The target is an archaeal Toprim domain-containing protein: MELETVEEWALSLAASKLPVIVEGKRDVSSLKELGVEHVFCLNKEPLYKVIETMASHSKKVVLLTDFDKEGKKLYGVLSSGLSRHGVVVDRFYREWLQKNTEASTIEGLKAT

The starting binder is a nanobody, numbered sequentially along its chain: EVQLVESGGGLVQAGGSLRLSCVASGITVSTSFLAWYRQPPGNERDWVATIYKSSTVYADSVKGRFTVSRDNAKNTLYLQMNSLEPEDTATYYCWDRKNRIWGQGTLVTVSS

Here is the predicted structure of the unmutated complex.
Amino acid sequence: MELETVEEWALSLAASKLPVIVEGKRDVSSLKELGVEHVFCLNKEPLYKVIETMASHSKKVVLLTDFDKEGKKLYGVLSSGLSRHGVVVDRFYREWLQKNTEASTIEGLKAT
Amino acid sequence: EVQLVESGGGLVQAGGSLRLSCVASGITVSTSFLAWYRQPPGNERDWVATIYKSSTVYADSVKGRFTVSRDNAKNTLYLQMNSLEPEDTATYYCWDRKNRIWGQGTLVTVSS
């Protein structure tokens, strides 16, 4: 399955039905606008709480923290914590955006 | 001047069916990222379904009951709604991602 556009990426993500973790409420709005239904916001919650909540609801998640230095650190912490709780962290959707777009945030996809 | 005009709403009994239309101008329906949303009375707009190229994705709440289709010659997007429930009562909107344009909406009321 080869994705060529952000629109195809969004439809594929929506079709996957995977829960998605994002940093802020504007990121949530951006993904829901694209049809991604199960979007969870960090919203400055303690990370251990987010990890425990996701582990109680899901076996696999997509992490779409910002692509800047701080967002990458956050990705590492969340990915490690979720894995320790038996949650598979999907890498396809995040890595596709990093490779194929110049957006630094999920909210920034609205501009594409 | 992009314009989306919804029609086909009305009053229907539970278990019934309706077909909504969204006539587009200023965009080409066959190549656009288009979605149906609905706004129940007193609530936020909820995503219903998205169509882009040959792919369609549905919200879990309508999967199996609602079908999106297009008539490219009429530049029209359709929402076929079957097995309607009172919870489907809402104003239904079509939406175009590229231009961020909403239609005016068409009201669907499902009585028990």

All structures and outcomes here come from computer prediction rather than measurement.

Problem: Determine whether predicted binding rises after the binder mutations F33Q and R97K.

Solution: No, it falls sharply. In the starting design, our reference, F33 of CDR1 rests against target E7, L11 and L34, while R97 of CDR3 forms a salt bridge with target E7 and a hydrogen bond to the L109 backbone. The variant has no reliable placement. Glutamine may be too polar for the leucines, and lysine offers fewer hydrogen bonds than arginine.

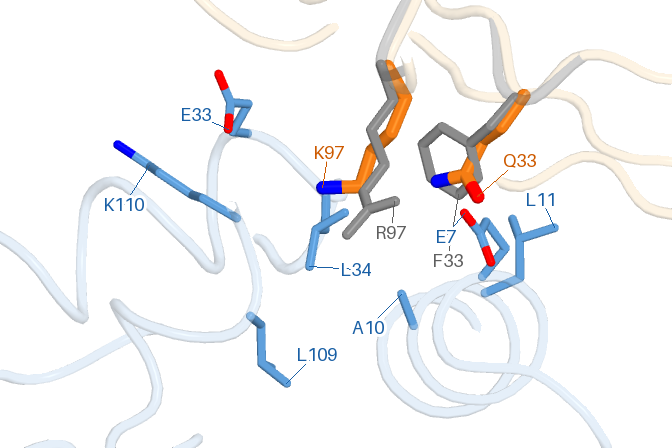
F33Q and R97K laid onto the reference pose near target E7, L11, L34 and L109, with old side chains gray, new ones orange and target residues blue. Here and below, any dashes link polar atoms that lie close in one sampled model; some don't hold up in repeat predictions, and the text doesn't count them.

Problem: State whether F33Y with A59Y is predicted to be favourable or unfavourable for binding.

Solution: Strongly unfavourable in the model. F33Y adds a hydroxyl beside the target's leucines, and A59Y puts a large ring where a CDR2 alanine only grazes target K17 and E37. Either could crowd the interface, but the variant's position is too uncertain to tell.

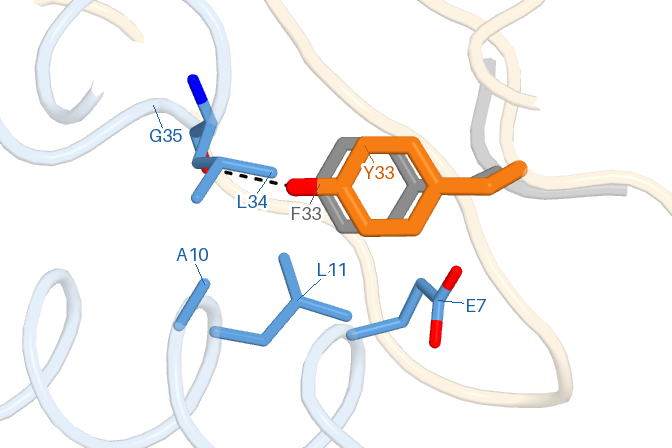
F33Y beside target E7, L11 and L34.

Problem: Do Y52F and V57L make this nanobody a weaker binder in the prediction?

Solution: Yes, it is predicted to be much weaker. In CDR2, Y52 lies against target E7, E8 and L11, and V57 against L11, A14 and A15 of the same helix. Both swaps are conservative, yet no dependable complex emerges, which suggests that shape matters here as well as hydrophobicity.

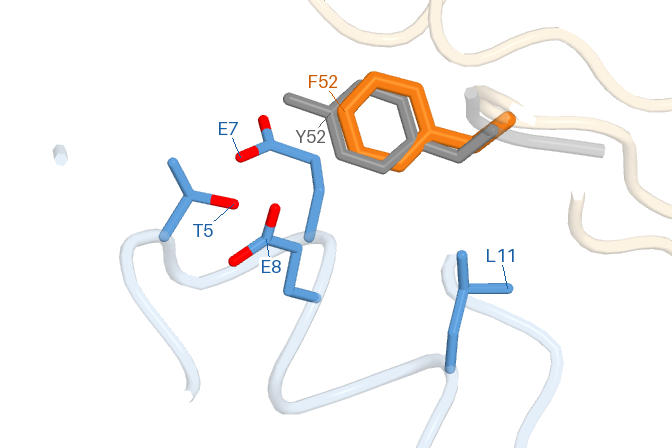
Y52F beside target E7, E8 and L11.

Problem: Determine whether predicted binding rises after T50A and Y52K.

Solution: No, it drops steeply. Binder T50 and Y52 both touch target L11, and the variant finds no clear docking position. Lysine might pair with the target's glutamates, but shortening one side chain and removing the other's ring probably leaves the leucine poorly covered.

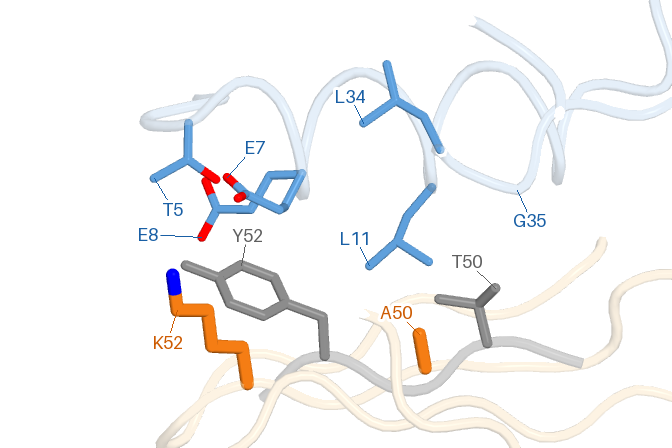
T50A and Y52K near target E7, E8 and L11.

Problem: State whether F33R with K53A is expected to be favourable or unfavourable for binding.

Solution: The prediction is very unfavourable. Arginine brings a charge to where F33 meets the target's leucines, and alanine cannot make the salt bridge between K53 of CDR2 and target E8. Both are plausible costs, though the model cannot place the variant with confidence.

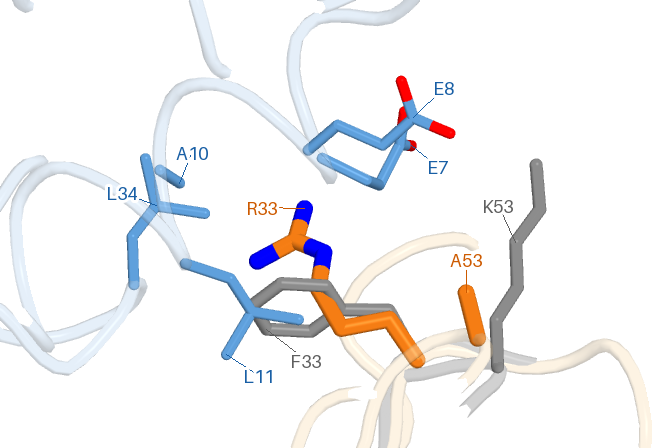
F33R and K53A laid onto the reference pose near target E7, E8, L11 and L34.

Problem: Do Y52N and R97E weaken predicted binding?

Solution: Yes, modelled binding is far weaker. Asparagine lacks the ring that Y52 lays on the target helix, and glutamate replaces the arginine paired with target E7. Repulsion between like charges may contribute, although the new contacts are unresolved.

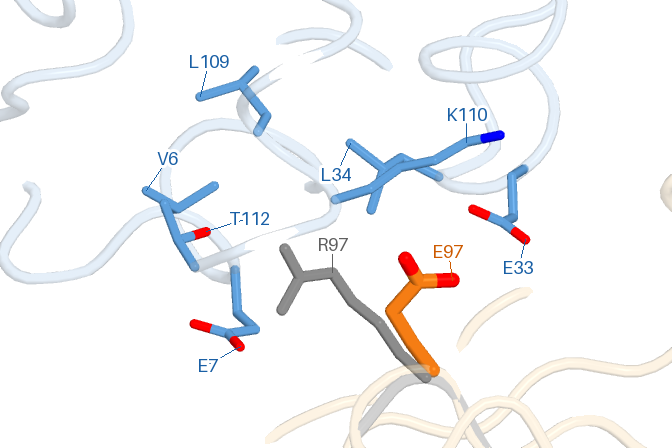
R97E laid onto the reference pose near target E7 and L109.

Problem: Determine whether predicted binding rises after F33Y and Y52F.

Solution: No, it stays about flat, and the starting design remains the reference. Binder Y33 keeps target E7 and trades packing on L11 and L34 for a hydrogen bond to the L34 backbone. F52 keeps target E7 and E8 but leaves L11. Since these mutations are tolerated together, suspicion for their earlier losses shifts toward their partners, A59Y and V57L.

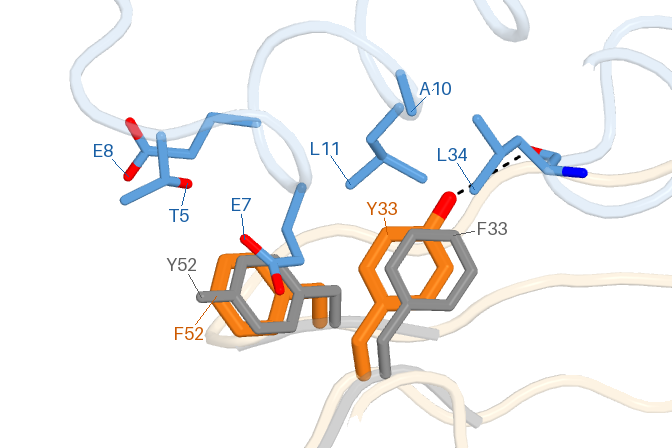
F33Y and Y52F beside target E7, E8, L11 and L34.

Problem: State whether K53R with V57I is predicted to be favourable or unfavourable for binding.

Solution: Unfavourable, with a clear computed loss. Arginine keeps the charge that pairs with target E8, and isoleucine adds just one carbon against target L11, A14 and A15. The pose nevertheless becomes uncertain. As with leucine earlier, binder position 57 may lack room for more than valine.

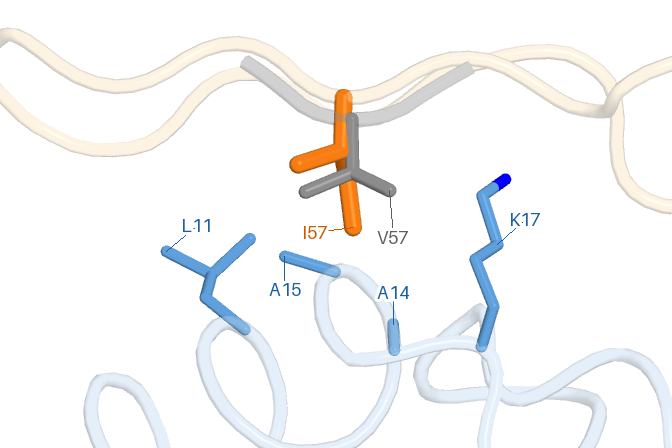
V57I beside target L11, A14 and A15.

Problem: Do S55R and R97Y make the nanobody a weaker binder in the model?

Solution: No, it is predicted to be stronger, and this variant becomes the reference. S55 of CDR2 scarcely reaches target L11, whereas the long R55 lies along L11 and S12. Y97 gives up the target E7 salt bridge and L109 hydrogen bond to rest on L34, and binder R100 no longer sits near the like charge of target K110. Better coverage of the leucines may outweigh the lost polar bonds, but neither mutation is tested alone.

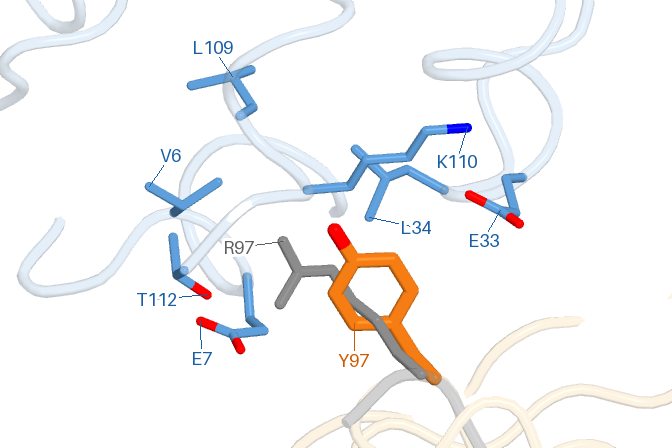
R97Y near target E7, L34 and L109.

Problem: Determine whether predicted binding rises after A59V and R100P.

Solution: No, it falls a long way, and no trustworthy arrangement is found. Proline removes the salt bridge from R100 of CDR3 to target E33 and restricts the loop's backbone. Valine adds bulk near target K17 and E37, so either mutation could be responsible.

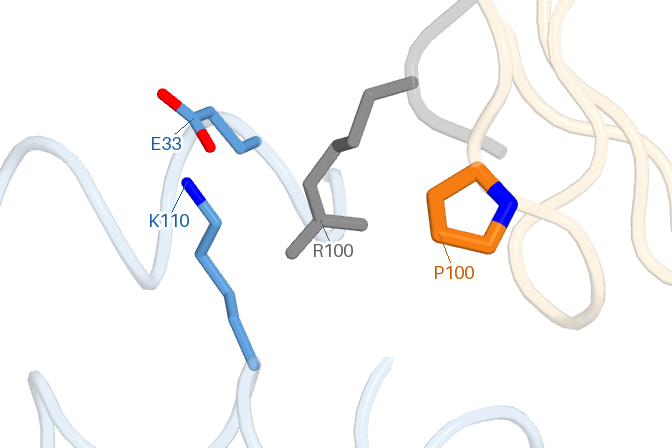
R100P near target E33 and K110.

Problem: State whether Y97H with R100Y is expected to be favourable or unfavourable for binding.

Solution: Markedly unfavourable in the prediction. Histidine offers target L34 a smaller, more polar ring than Y97 does, and tyrosine cannot replace the charge that R100 presents to target E33. The binder's position becomes doubtful, perhaps because CDR3 loosens at both points.

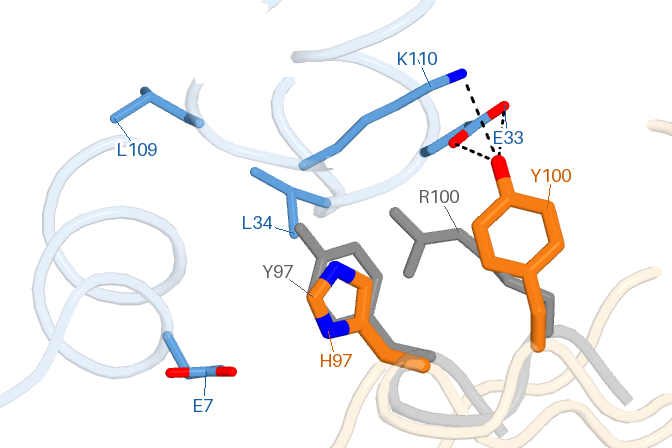
Y97H and R100Y near target E33 and L34.

Problem: Do Y52F and V57N weaken predicted binding?

Solution: Yes, greatly, and the model settles on no firm complex. Phenylalanine retains a ring for target E7 and E8, but asparagine puts a polar amide against nonpolar L11, A14 and A15. V57N is the likelier cause, since Y52F is tolerated in an earlier pairing.

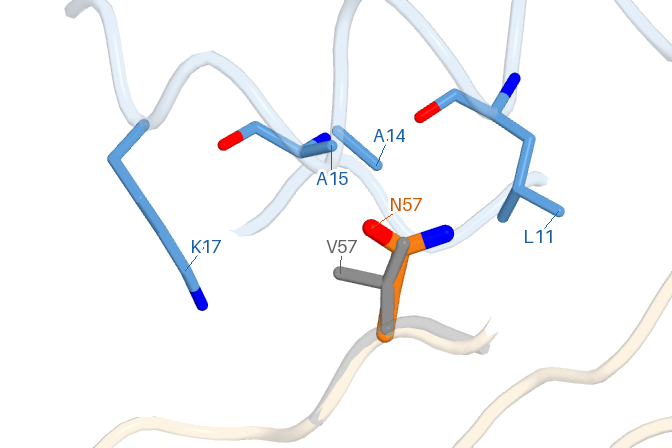
V57N laid onto the reference pose beside target L11, A14 and A15.

Problem: Determine whether predicted binding rises after Y52R and R55F.

Solution: No, it declines heavily. The pair effectively exchanges a ring and a charge within CDR2, where Y52 meets target E7 and E8 and R55 meets L11 and S12. The variant cannot be positioned reliably, hinting that nearby target glutamates are not reason enough to replace the ring with arginine.

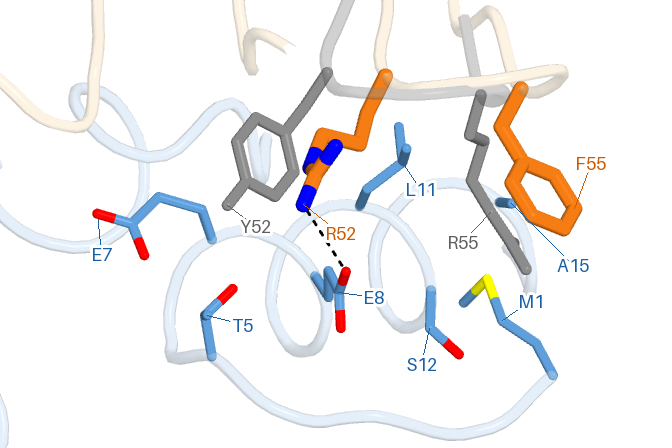
Y52R and R55F near target E7, E8, L11 and S12.

Problem: State whether T28S with Y97W is predicted to be favourable or unfavourable for binding.

Solution: Strongly favourable in the model, and this variant becomes the reference. Where Y97 contacts only target L34, W97 also reaches V6, E7, L109, K110 and A111, linking two helices with the C-terminal loop. Binder F33 gains packing on target A10, Y37 gains packing on target E33, and Y52 gains a hydrogen bond to target T5, while binder D60 loses its backbone bond to target E37. The broad indole ring is the likely source of the gain, since CDR1 position 28 makes no lasting contact before or after, but the mutations are not separated.

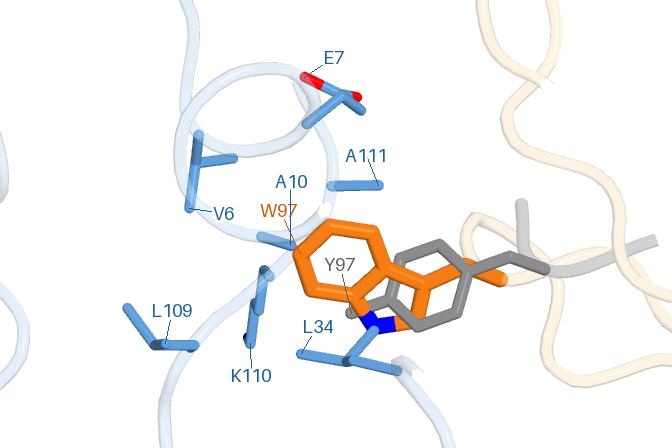
Y97W among target V6, E7, L34, L109, K110 and A111.

Problem: Do W97P and K98S make the nanobody a weaker binder in the prediction?

Solution: Yes, it is expected to be far weaker. Proline cannot span the surface that W97 covers. Serine shortens K98 of CDR3, which touches target A111 and hydrogen-bonds to the T112 backbone. The docking becomes unreliable, probably because the hold on the target's tail is lost.

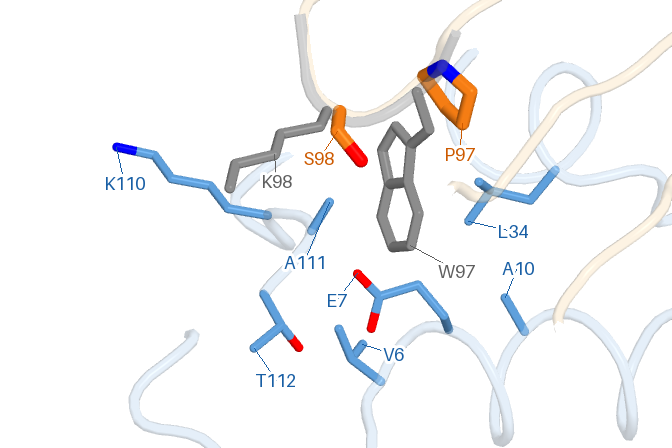
W97P and K98S laid onto the reference pose near target L34, A111 and T112.

Problem: Determine whether predicted binding rises after F33W and Y52T.

Solution: No, it falls sharply, leaving no well-defined pose. Tryptophan may be too large for the space F33 occupies against target E7, A10 and L34. Threonine is probably too short to reproduce the packing of Y52 on target E7 and E8 or its hydrogen bond to T5.

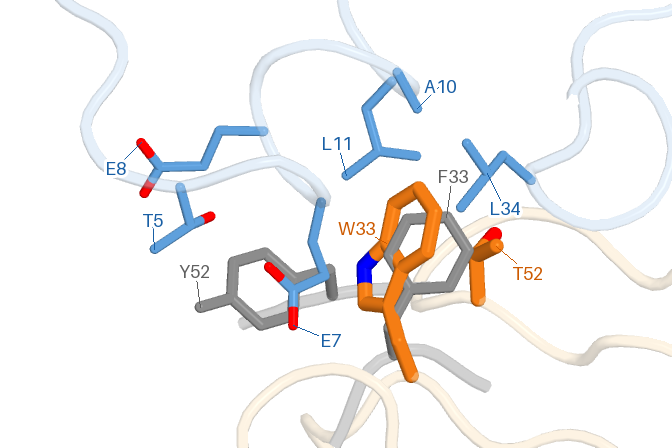
F33W and Y52T near target T5, E7, E8, A10 and L34.

Problem: State whether R55N with K98L is expected to be favourable or unfavourable for binding.

Solution: Very unfavourable by prediction. Binder N55 still touches target L11 and L98 still touches A111, but the hydrogen bond to the target T112 backbone disappears. Removing positive charges near an acidic surface may also matter, as the contact changes alone hardly explain so large a loss.

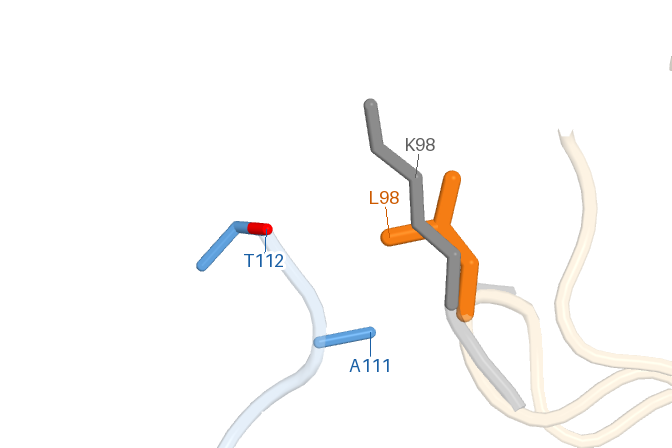
K98L beside target A111 and T112.

Problem: Do R55L and R100G weaken predicted binding?

Solution: Yes, modelled binding is much weaker. L55 keeps target L11, but G100 loses the salt bridge to target E33 and makes no stable contact. Binder Y37 stops packing on E33, and W97 slips off target V6 and L109. New contacts from F33 to target L11 and from the W97 backbone to target K110 apparently do not compensate. R100 may help hold CDR3 in place, though R55L could share the cost.

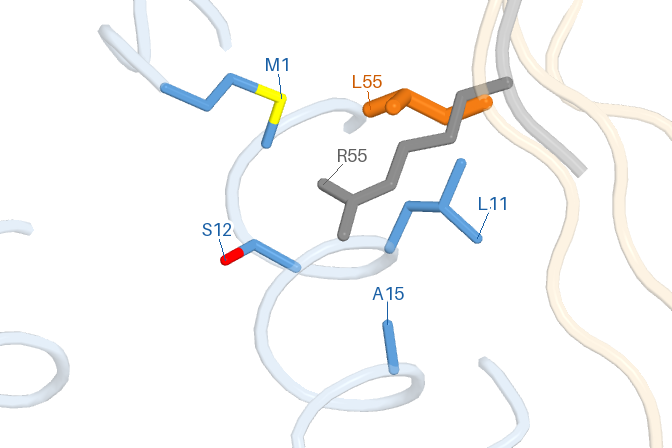
R55L near target L11, S12 and A15.

The best design overall carries T28S, S55R and R97W, and is predicted to bind far better than the start, with a confidently modelled interface: EVQLVESGGGLVQAGGSLRLSCVASGISVSTSFLAWYRQPPGNERDWVATIYKSRTVYADSVKGRFTVSRDNAKNTLYLQMNSLEPEDTATYYCWDWKNRIWGQGTLVTVSS

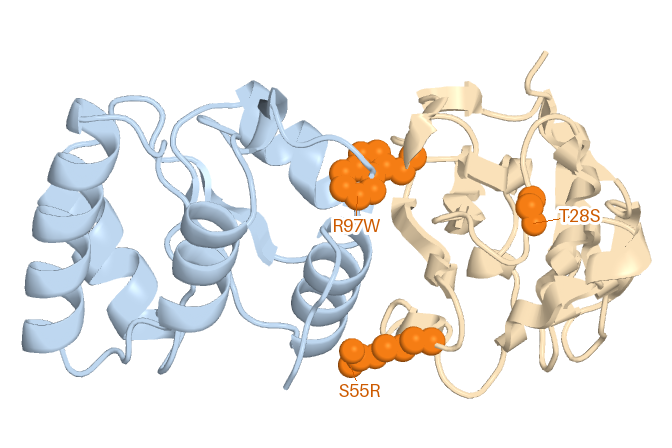
The whole final complex, with the target pale blue, the binder pale orange and side chains that differ from the start as orange spheres.

The predictions favor a binder that covers the target's nonpolar helical surface around L11 and L34 and pairs charges at its edges. They favor a large aromatic at binder position 97, with tryptophan reaching from target V6 and L34 to the tail, and rings the size of phenylalanine or tyrosine at 33 and 52. Compact T50 and V57 and the long R55 cover target L11. Around these, the preferred design pairs binder K53 with target E8, R100 with E33 and D60 with K17, and binder K98 bonds to the target T112 backbone. Binder Y37, W47, Y58 and W95 complete the interface but are never varied.

The predictions argue against replacing the rings at 33, 52 and 97 with small or charged residues, enlarging A59, making V57 larger or polar, and removing the positive charges at 53, 55, 98 and 100. Because every round changes a pair of residues, each preference for a single position remains an inference.